The target was a bacterial cupin domain-containing protein.

Target sequence: MRFNQGELLAQIEKLPEHSRFHYPLRHGSMKVGIYAPVGVDDQTPHKQDELYIIISGNGVFEQEGTSTPFAPGDVLFVKAGIAHRFAEFSEDFKTWVIFWGPDGGE

Starting nanobody binder, numbered sequentially rather than by an antibody scheme: QVQLVESGGGLVQPGGSLRLSCAASGRLSSKDVMNWVRQPPGKGLEWVSGIELKDGKTTYADSVEGRFTIIRDNDKKMVYLQMTSLKTEDTAVYYCARTNFEYMSMDYEGQGTQVTVSS

Predicted complex (target, then binder):
Amino acid sequence: MRFNQGELLAQIEKLPEHSRFHYPLRHGSMKVGIYAPVGVDDQTPHKQDELYIIISGNGVFEQEGTSTPFAPGDVLFVKAGIAHRFAEFSEDFKTWVIFWGPDGGE
Amino acid sequence: QVQLVESGGGLVQPGGSLRLSCAASGRLSSKDVMNWVRQPPGKGLEWVSGIELKDGKTTYADSVEGRFTIIRDNDKKMVYLQMTSLKTEDTAVYYCARTNFEYMSMDYEGQGTQVTVSS
């Protein structure tokens, strides 16, 4: 099963500005897709463990009081329940997102 | 917590019509976006349509625009998908899903409803 980045982004562009995410892979607890926020990333801690794999764009990632720059190709790991956000991001920012595991993490 | 129950699927010939229903129970907010997504055989989830509960603004995937209409009834906590001019490519399990802006997710709690477009 293959998920093409360009096709998925074309679907995401049809979504409202506040919901620019779609996770077409769902297998057991695992969800995989793309997040491409516009403006502000104002998210609440997720119940599952999470990975971001940066597709494009640059910016600043905040987690547990630490701010870290990010760039294309970076992998960002977030444990379940940990507050995080993309505090600054360029207009071309897009990332793969992977959720997996039980509520509360592994 | 919201529970979503899909219904109205079935077997239909190409060119036919169906109306899917999504019954929501539990808490819905006027800020919620309700969606139809579908899973064709052996493929991943494909977003089909969305409706903002606040003002009724609708959006559609290119593959269904002009053929499908998403409809809300906020008082009854119902969302519908009116499908016309159905094609074999529309064969899928259809799910109703709520966008959760705080958690950056869609909730797929229902069993889905099977739509089969076949001669």

All structures and shifts in binding described here were computed, and none was checked by experiment.

## Trial 1: Positions 99 and 104

The substitutions T99→F and M104→S, both in the binder's CDR3 loop, greatly reduced predicted binding. In the starting design, T99 had rested against target F21, while M104 had contacted target F21, Y35, Q43 and H46 and made a backbone hydrogen bond to target Y23. The variant could not be placed reliably. Crowding at 99 or lost packing at 104 could have been responsible, and the starting design remained the running best.

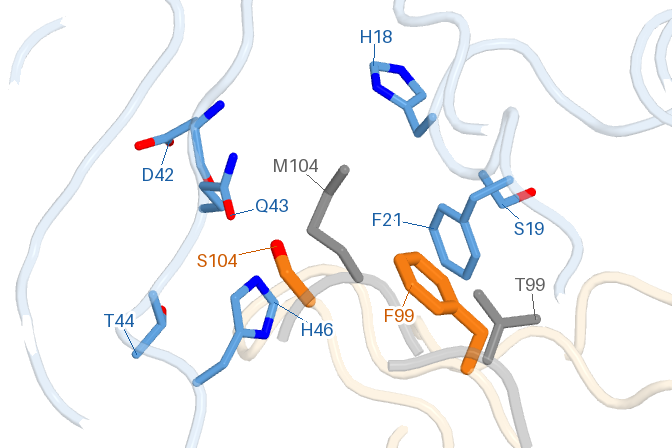
T99→F and M104→S are overlaid on the earlier pose near target F21, Q43 and H46, with old side chains gray, new ones orange and target residues blue. The close-ups each come from a single predicted structure, whose polar contacts are dashed; only those that persist from model to model count as bonds in the text.

## Trial 2: Positions 105 and 108

With S105→I and Y108→H in CDR3, predicted binding was essentially unchanged. Serine had only grazed target F21 and Y23, whereas isoleucine packed against target Y23 and F99. Histidine replaced tyrosine's packing against target R26 with a hydrogen bond. Elsewhere, binder Y103 gained packing, but binder W47 lost its backbone hydrogen bond to target Q11. Gains and losses may have cancelled, and neither substitution was kept.

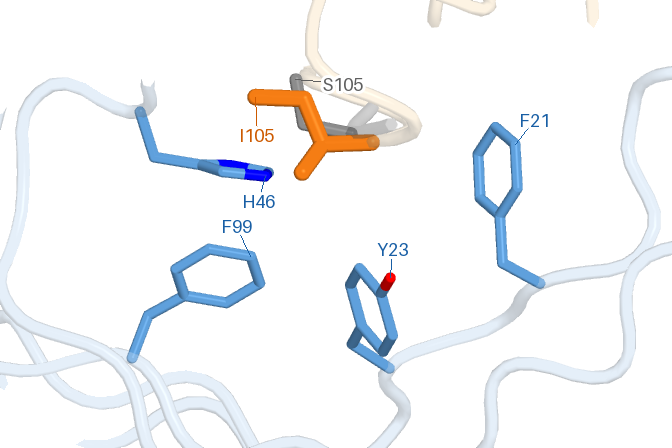
S105→I is shown with target F21, Y23, H46 and F99.

## Trial 3: Position 108

Y108→F ranked about level with the running best and was set aside. Both rings lay against R26, on a target strand, suggesting that the tyrosine hydroxyl contributed little.

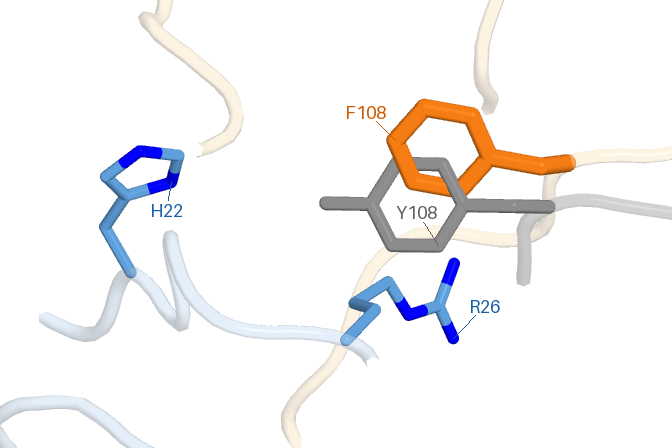
Y108→F appears beside target H22 and R26.

## Trial 4: Positions 52 and 58

Combining E52→G and T58→S in the binder's CDR2 region reduced predicted binding, so both were dropped. E52 had brushed target P16, while glycine made no lasting contact, nor did either residue at 58. Binder Y103 gained contact with target P45, and binder W47 lost its bond to target Q11. The local contacts did not explain the decline, although glycine may have loosened the loop.

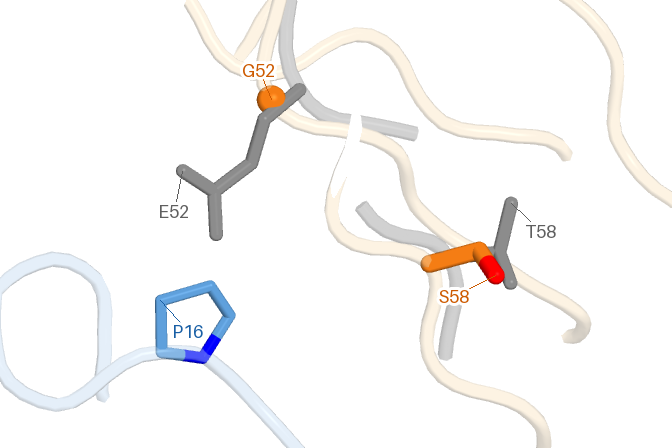
E52→G and T58→S are drawn with target P16.

## Trial 5: Position 101

F101→L in CDR3 made no appreciable difference to predicted binding. Leucine preserved the contacts with target loop residues H18 and S19 and also reached target F21, while binder Y103 added packing against target H46. An aromatic ring therefore seemed dispensable at 101, but leucine was not adopted.

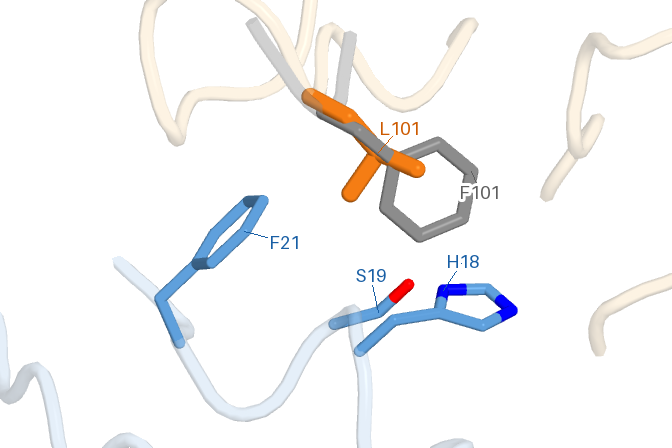
F101→L is shown near target H18, S19 and F21.

## Trial 6: Position 102

After E102→L in CDR3, predicted binding stayed about the same, and the running best stood. Leucine kept the backbone-to-backbone hydrogen bond with target T44 but lost glutamate's other contacts there. Binder Y103 gained packing against target P45 and H46. The main chain at 102 appeared to matter more than the charge.

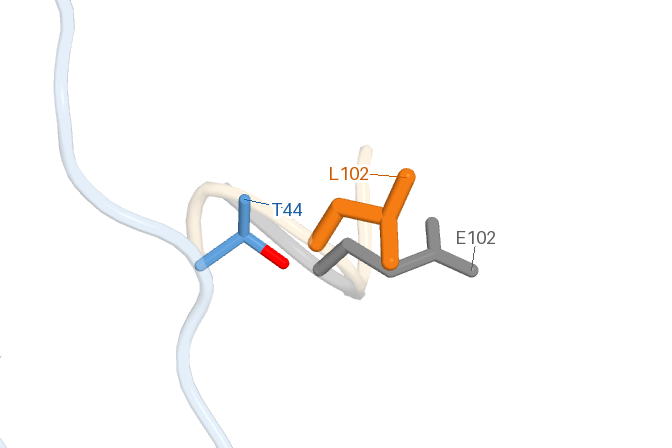
E102→L appears next to target T44.

## Trial 7: Positions 99 and 103

The variant carrying T99→W and Y103→L ranked lower and was discarded. Binder T99 had touched target F21, and binder Y103 had packed against target T44 with a backbone hydrogen bond to target H46. No dependable arrangement emerged for the variant. As in trial 1, a bulky ring at 99 might have been hard to accommodate, but neither trial isolated that effect.

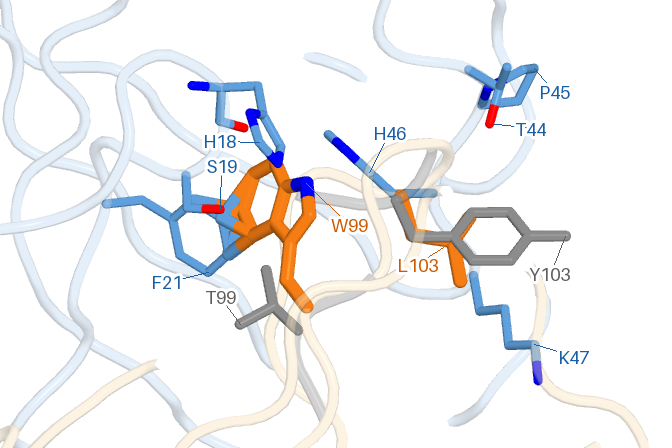
T99→W and Y103→L are shown with target residues including F21, T44 and H46.

## Trial 8: Position 58

On its own, T58→S left predicted binding effectively unchanged and was not retained. Neither side chain engaged the target consistently. This pointed to E52→G, alone or in combination, as the likelier cause of the decline in trial 4.

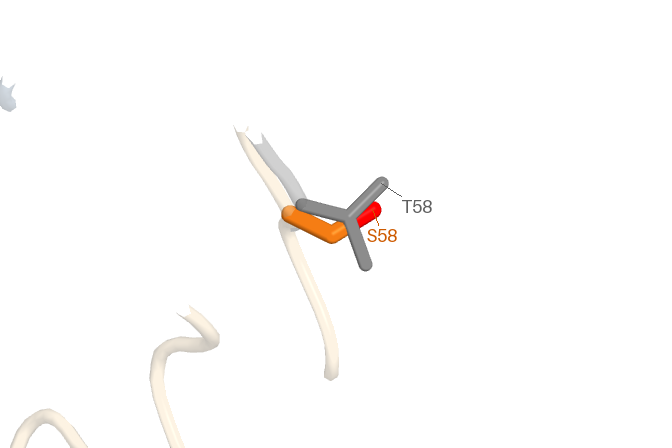
T58→S is shown with no target residue close enough to draw.

## Trial 9: Position 104

M104→Y ranked alongside the running best. Tyrosine maintained packing against target F21, Y35 and Q43 and the backbone bond to target Y23. It gave up target H46 but contacted target D42 and hydrogen-bonded to that residue's backbone. The site apparently had room for another large side chain, though without advantage, so methionine stayed.

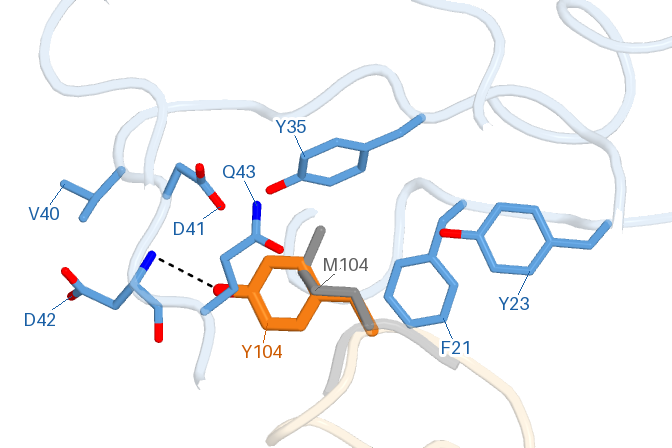
M104→Y is drawn among target residues including F21, Y35, D42 and Q43.

## Trial 10: Position 101

F101→P improved predicted binding, and the variant became the running best. Proline kept phenylalanine's contact with target H18 but not with S19. Meanwhile, binder K31 gained a backbone hydrogen bond to target H18, binder V33 met target P16, and binder M104 reached target V97. Since leucine had brought no benefit, proline's restricted backbone may have helped by shaping CDR3 to fit.

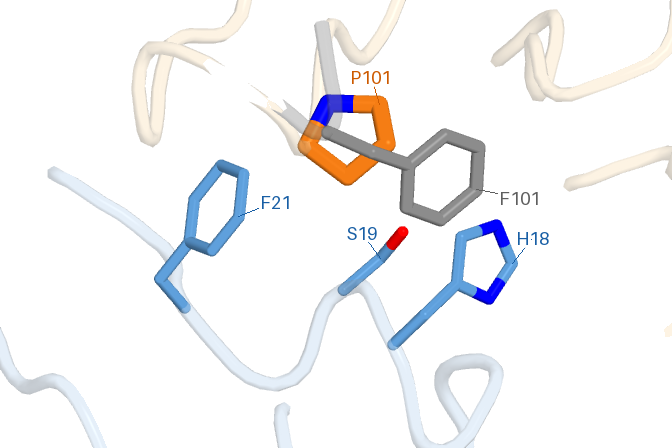
F101→P appears with target H18, S19 and F21.

## Trial 11: Position 102

Predicted binding held steady when E102→D was made in the new running best. The shorter acid preserved the main-chain pairing with target T44 and added another backbone hydrogen bond to it. Side-chain length seemed unimportant, and glutamate was retained.

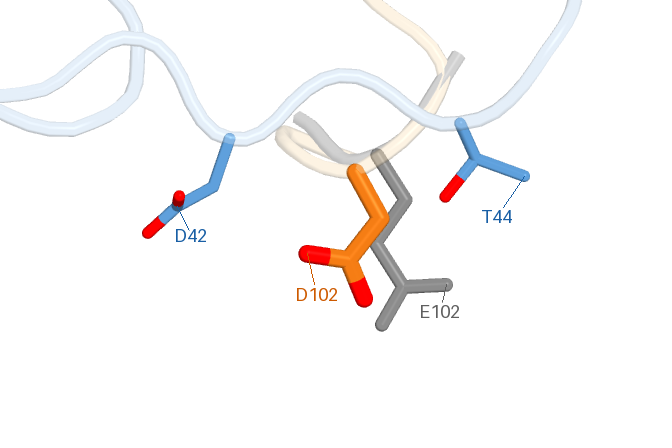
E102→D is shown beside target D42 and T44.

## Trial 12: Position 104

M104→L produced no clear change in rank and was not carried forward. Like methionine, leucine contacted target F21, Y35 and Q43 and made the backbone bond to target Y23, but it touched target H46 instead of V97. Together with the tyrosine variant, this suggested that several shapes of hydrophobic bulk suited the site.

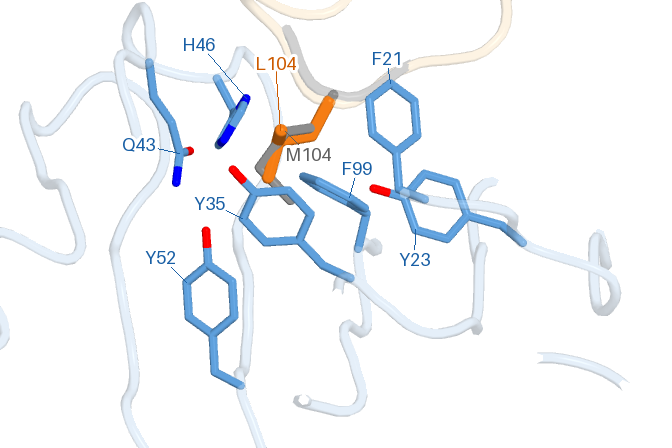
M104→L is drawn with target residues including F21, Y23, Y35, Q43 and H46.

## Trial 13: Positions 33 and 106

With V33→T in CDR1 and M106→E in CDR3, the design ranked higher, and both substitutions entered the running best. Valine had packed against target P16, whereas threonine only skimmed target P16 and H18. Methionine had made glancing contact with target F21, H22 and R26. Glutamate instead packed against target H22 and Y23, hydrogen-bonded to H22 and the Y23 backbone, and made a backbone hydrogen bond to target R26. A carboxylate plausibly suited these polar groups better, although this trial could not divide the credit between the substitutions.

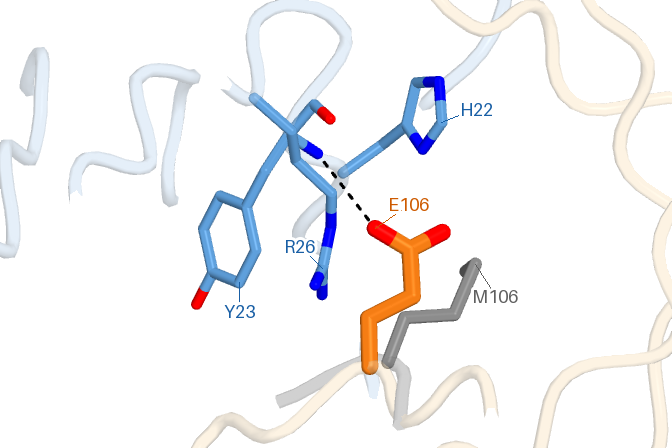
M106→E appears with target H22, Y23 and R26.

## Trial 14: Position 106

E106→A reduced predicted binding, so glutamate stayed. Alanine lost the hydrogen bonds to target H22, Y23 and R26 and only lightly touched target Y23 and K31. Because binder T33 was still present, this comparison supported a contribution from the glutamate itself.

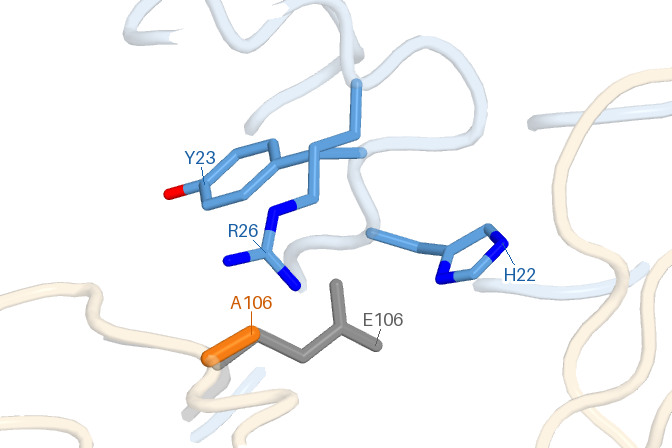
E106→A is shown near target H22, Y23 and R26.

## Trial 15: Position 108

Predicted binding improved with Y108→L, which joined the running best. Tyrosine had lain against target R26, but leucine scarcely reached it, and binder E106 now formed a salt bridge with that arginine. Removing the ring may have freed the arginine to pair with the acid. Phenylalanine and histidine had both kept a ring at 108, and both had been tried before that acid was present.

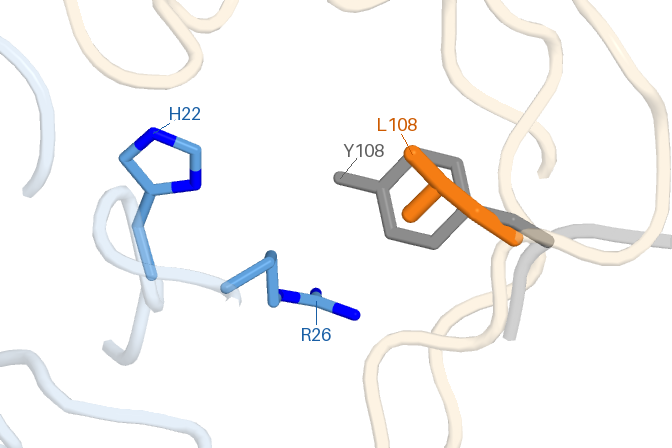
Y108→L is drawn beside target H22 and R26.

## Trial 16: Position 106

E106→F ranked far lower than the running best and was rejected. Phenylalanine retained packing against target H22 and the backbone bond to target R26. However, it lost the salt bridge, the hydrogen bond to H22 and the contacts with target Y23. Bulk apparently could not replace the carboxylate, and the larger decline than with alanine suggested that the ring also fitted poorly.

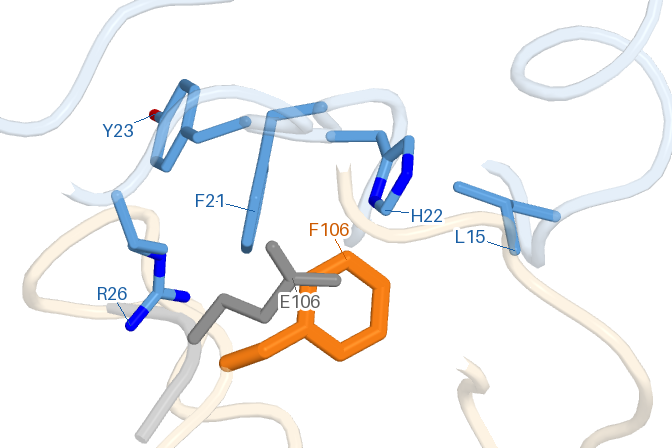
E106→F appears among target L15, F21, H22, Y23 and R26.

## Trial 17: Position 102

E102→Q left predicted binding much as before and was not kept. The neutral amide preserved the main-chain hydrogen bond with target T44, as leucine and aspartate had, again implying little need for a charge here.

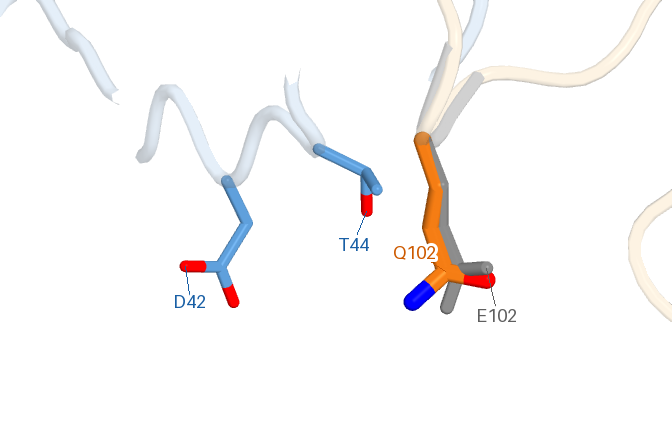
E102→Q is shown with target D42 and T44.

## The design and its target

The best design overall carried V33→T, F101→P, M106→E and Y108→L. It ranked far higher than the start, and its interface was predicted with confidence.

Final sequence: QVQLVESGGGLVQPGGSLRLSCAASGRLSSKDTMNWVRQPPGKGLEWVSGIELKDGKTTYADSVEGRFTIIRDNDKKMVYLQMTSLKTEDTAVYYCARTNPEYMSEDLEGQGTQVTVSS

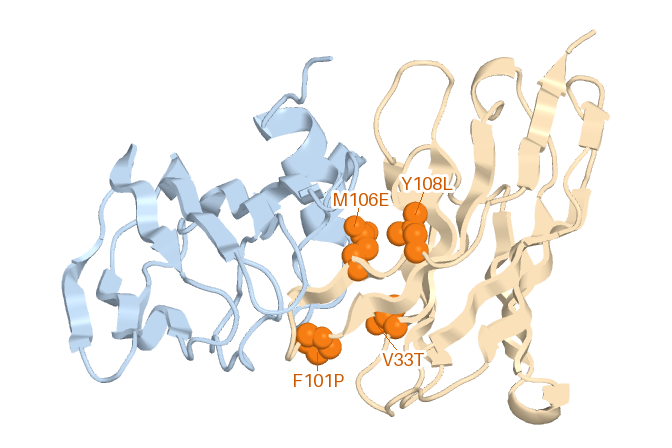
The final complex shows the target in pale blue and the binder in pale orange, with side chains that differ from the start as orange spheres.

The predictions favored a binder that engaged the target's H18 to R26 stretch with both polar and hydrophobic groups. Binder position 106 was best served by glutamate, which bonded to target H22, Y23 and R26, with leucine rather than tyrosine nearby at 108. Position 104 suited a large, mostly hydrophobic side chain against target F21, Y35 and Q43. Proline was preferred at 101, beside target H18, while 102 accepted varied side chains and held target T44 through its backbone.

The binder's framework also carried part of the modelled interface, though these positions were never varied: L45 lay against target P24 and R26, W47 covered target K14, L15 and H22, and D62 formed a salt bridge with target K14.

The predictions disfavored alanine and especially phenylalanine at binder position 106. Less certainly, because the evidence came from paired substitutions, they argued against glycine at 52, large aromatics at 99, leucine at 103 and serine at 104.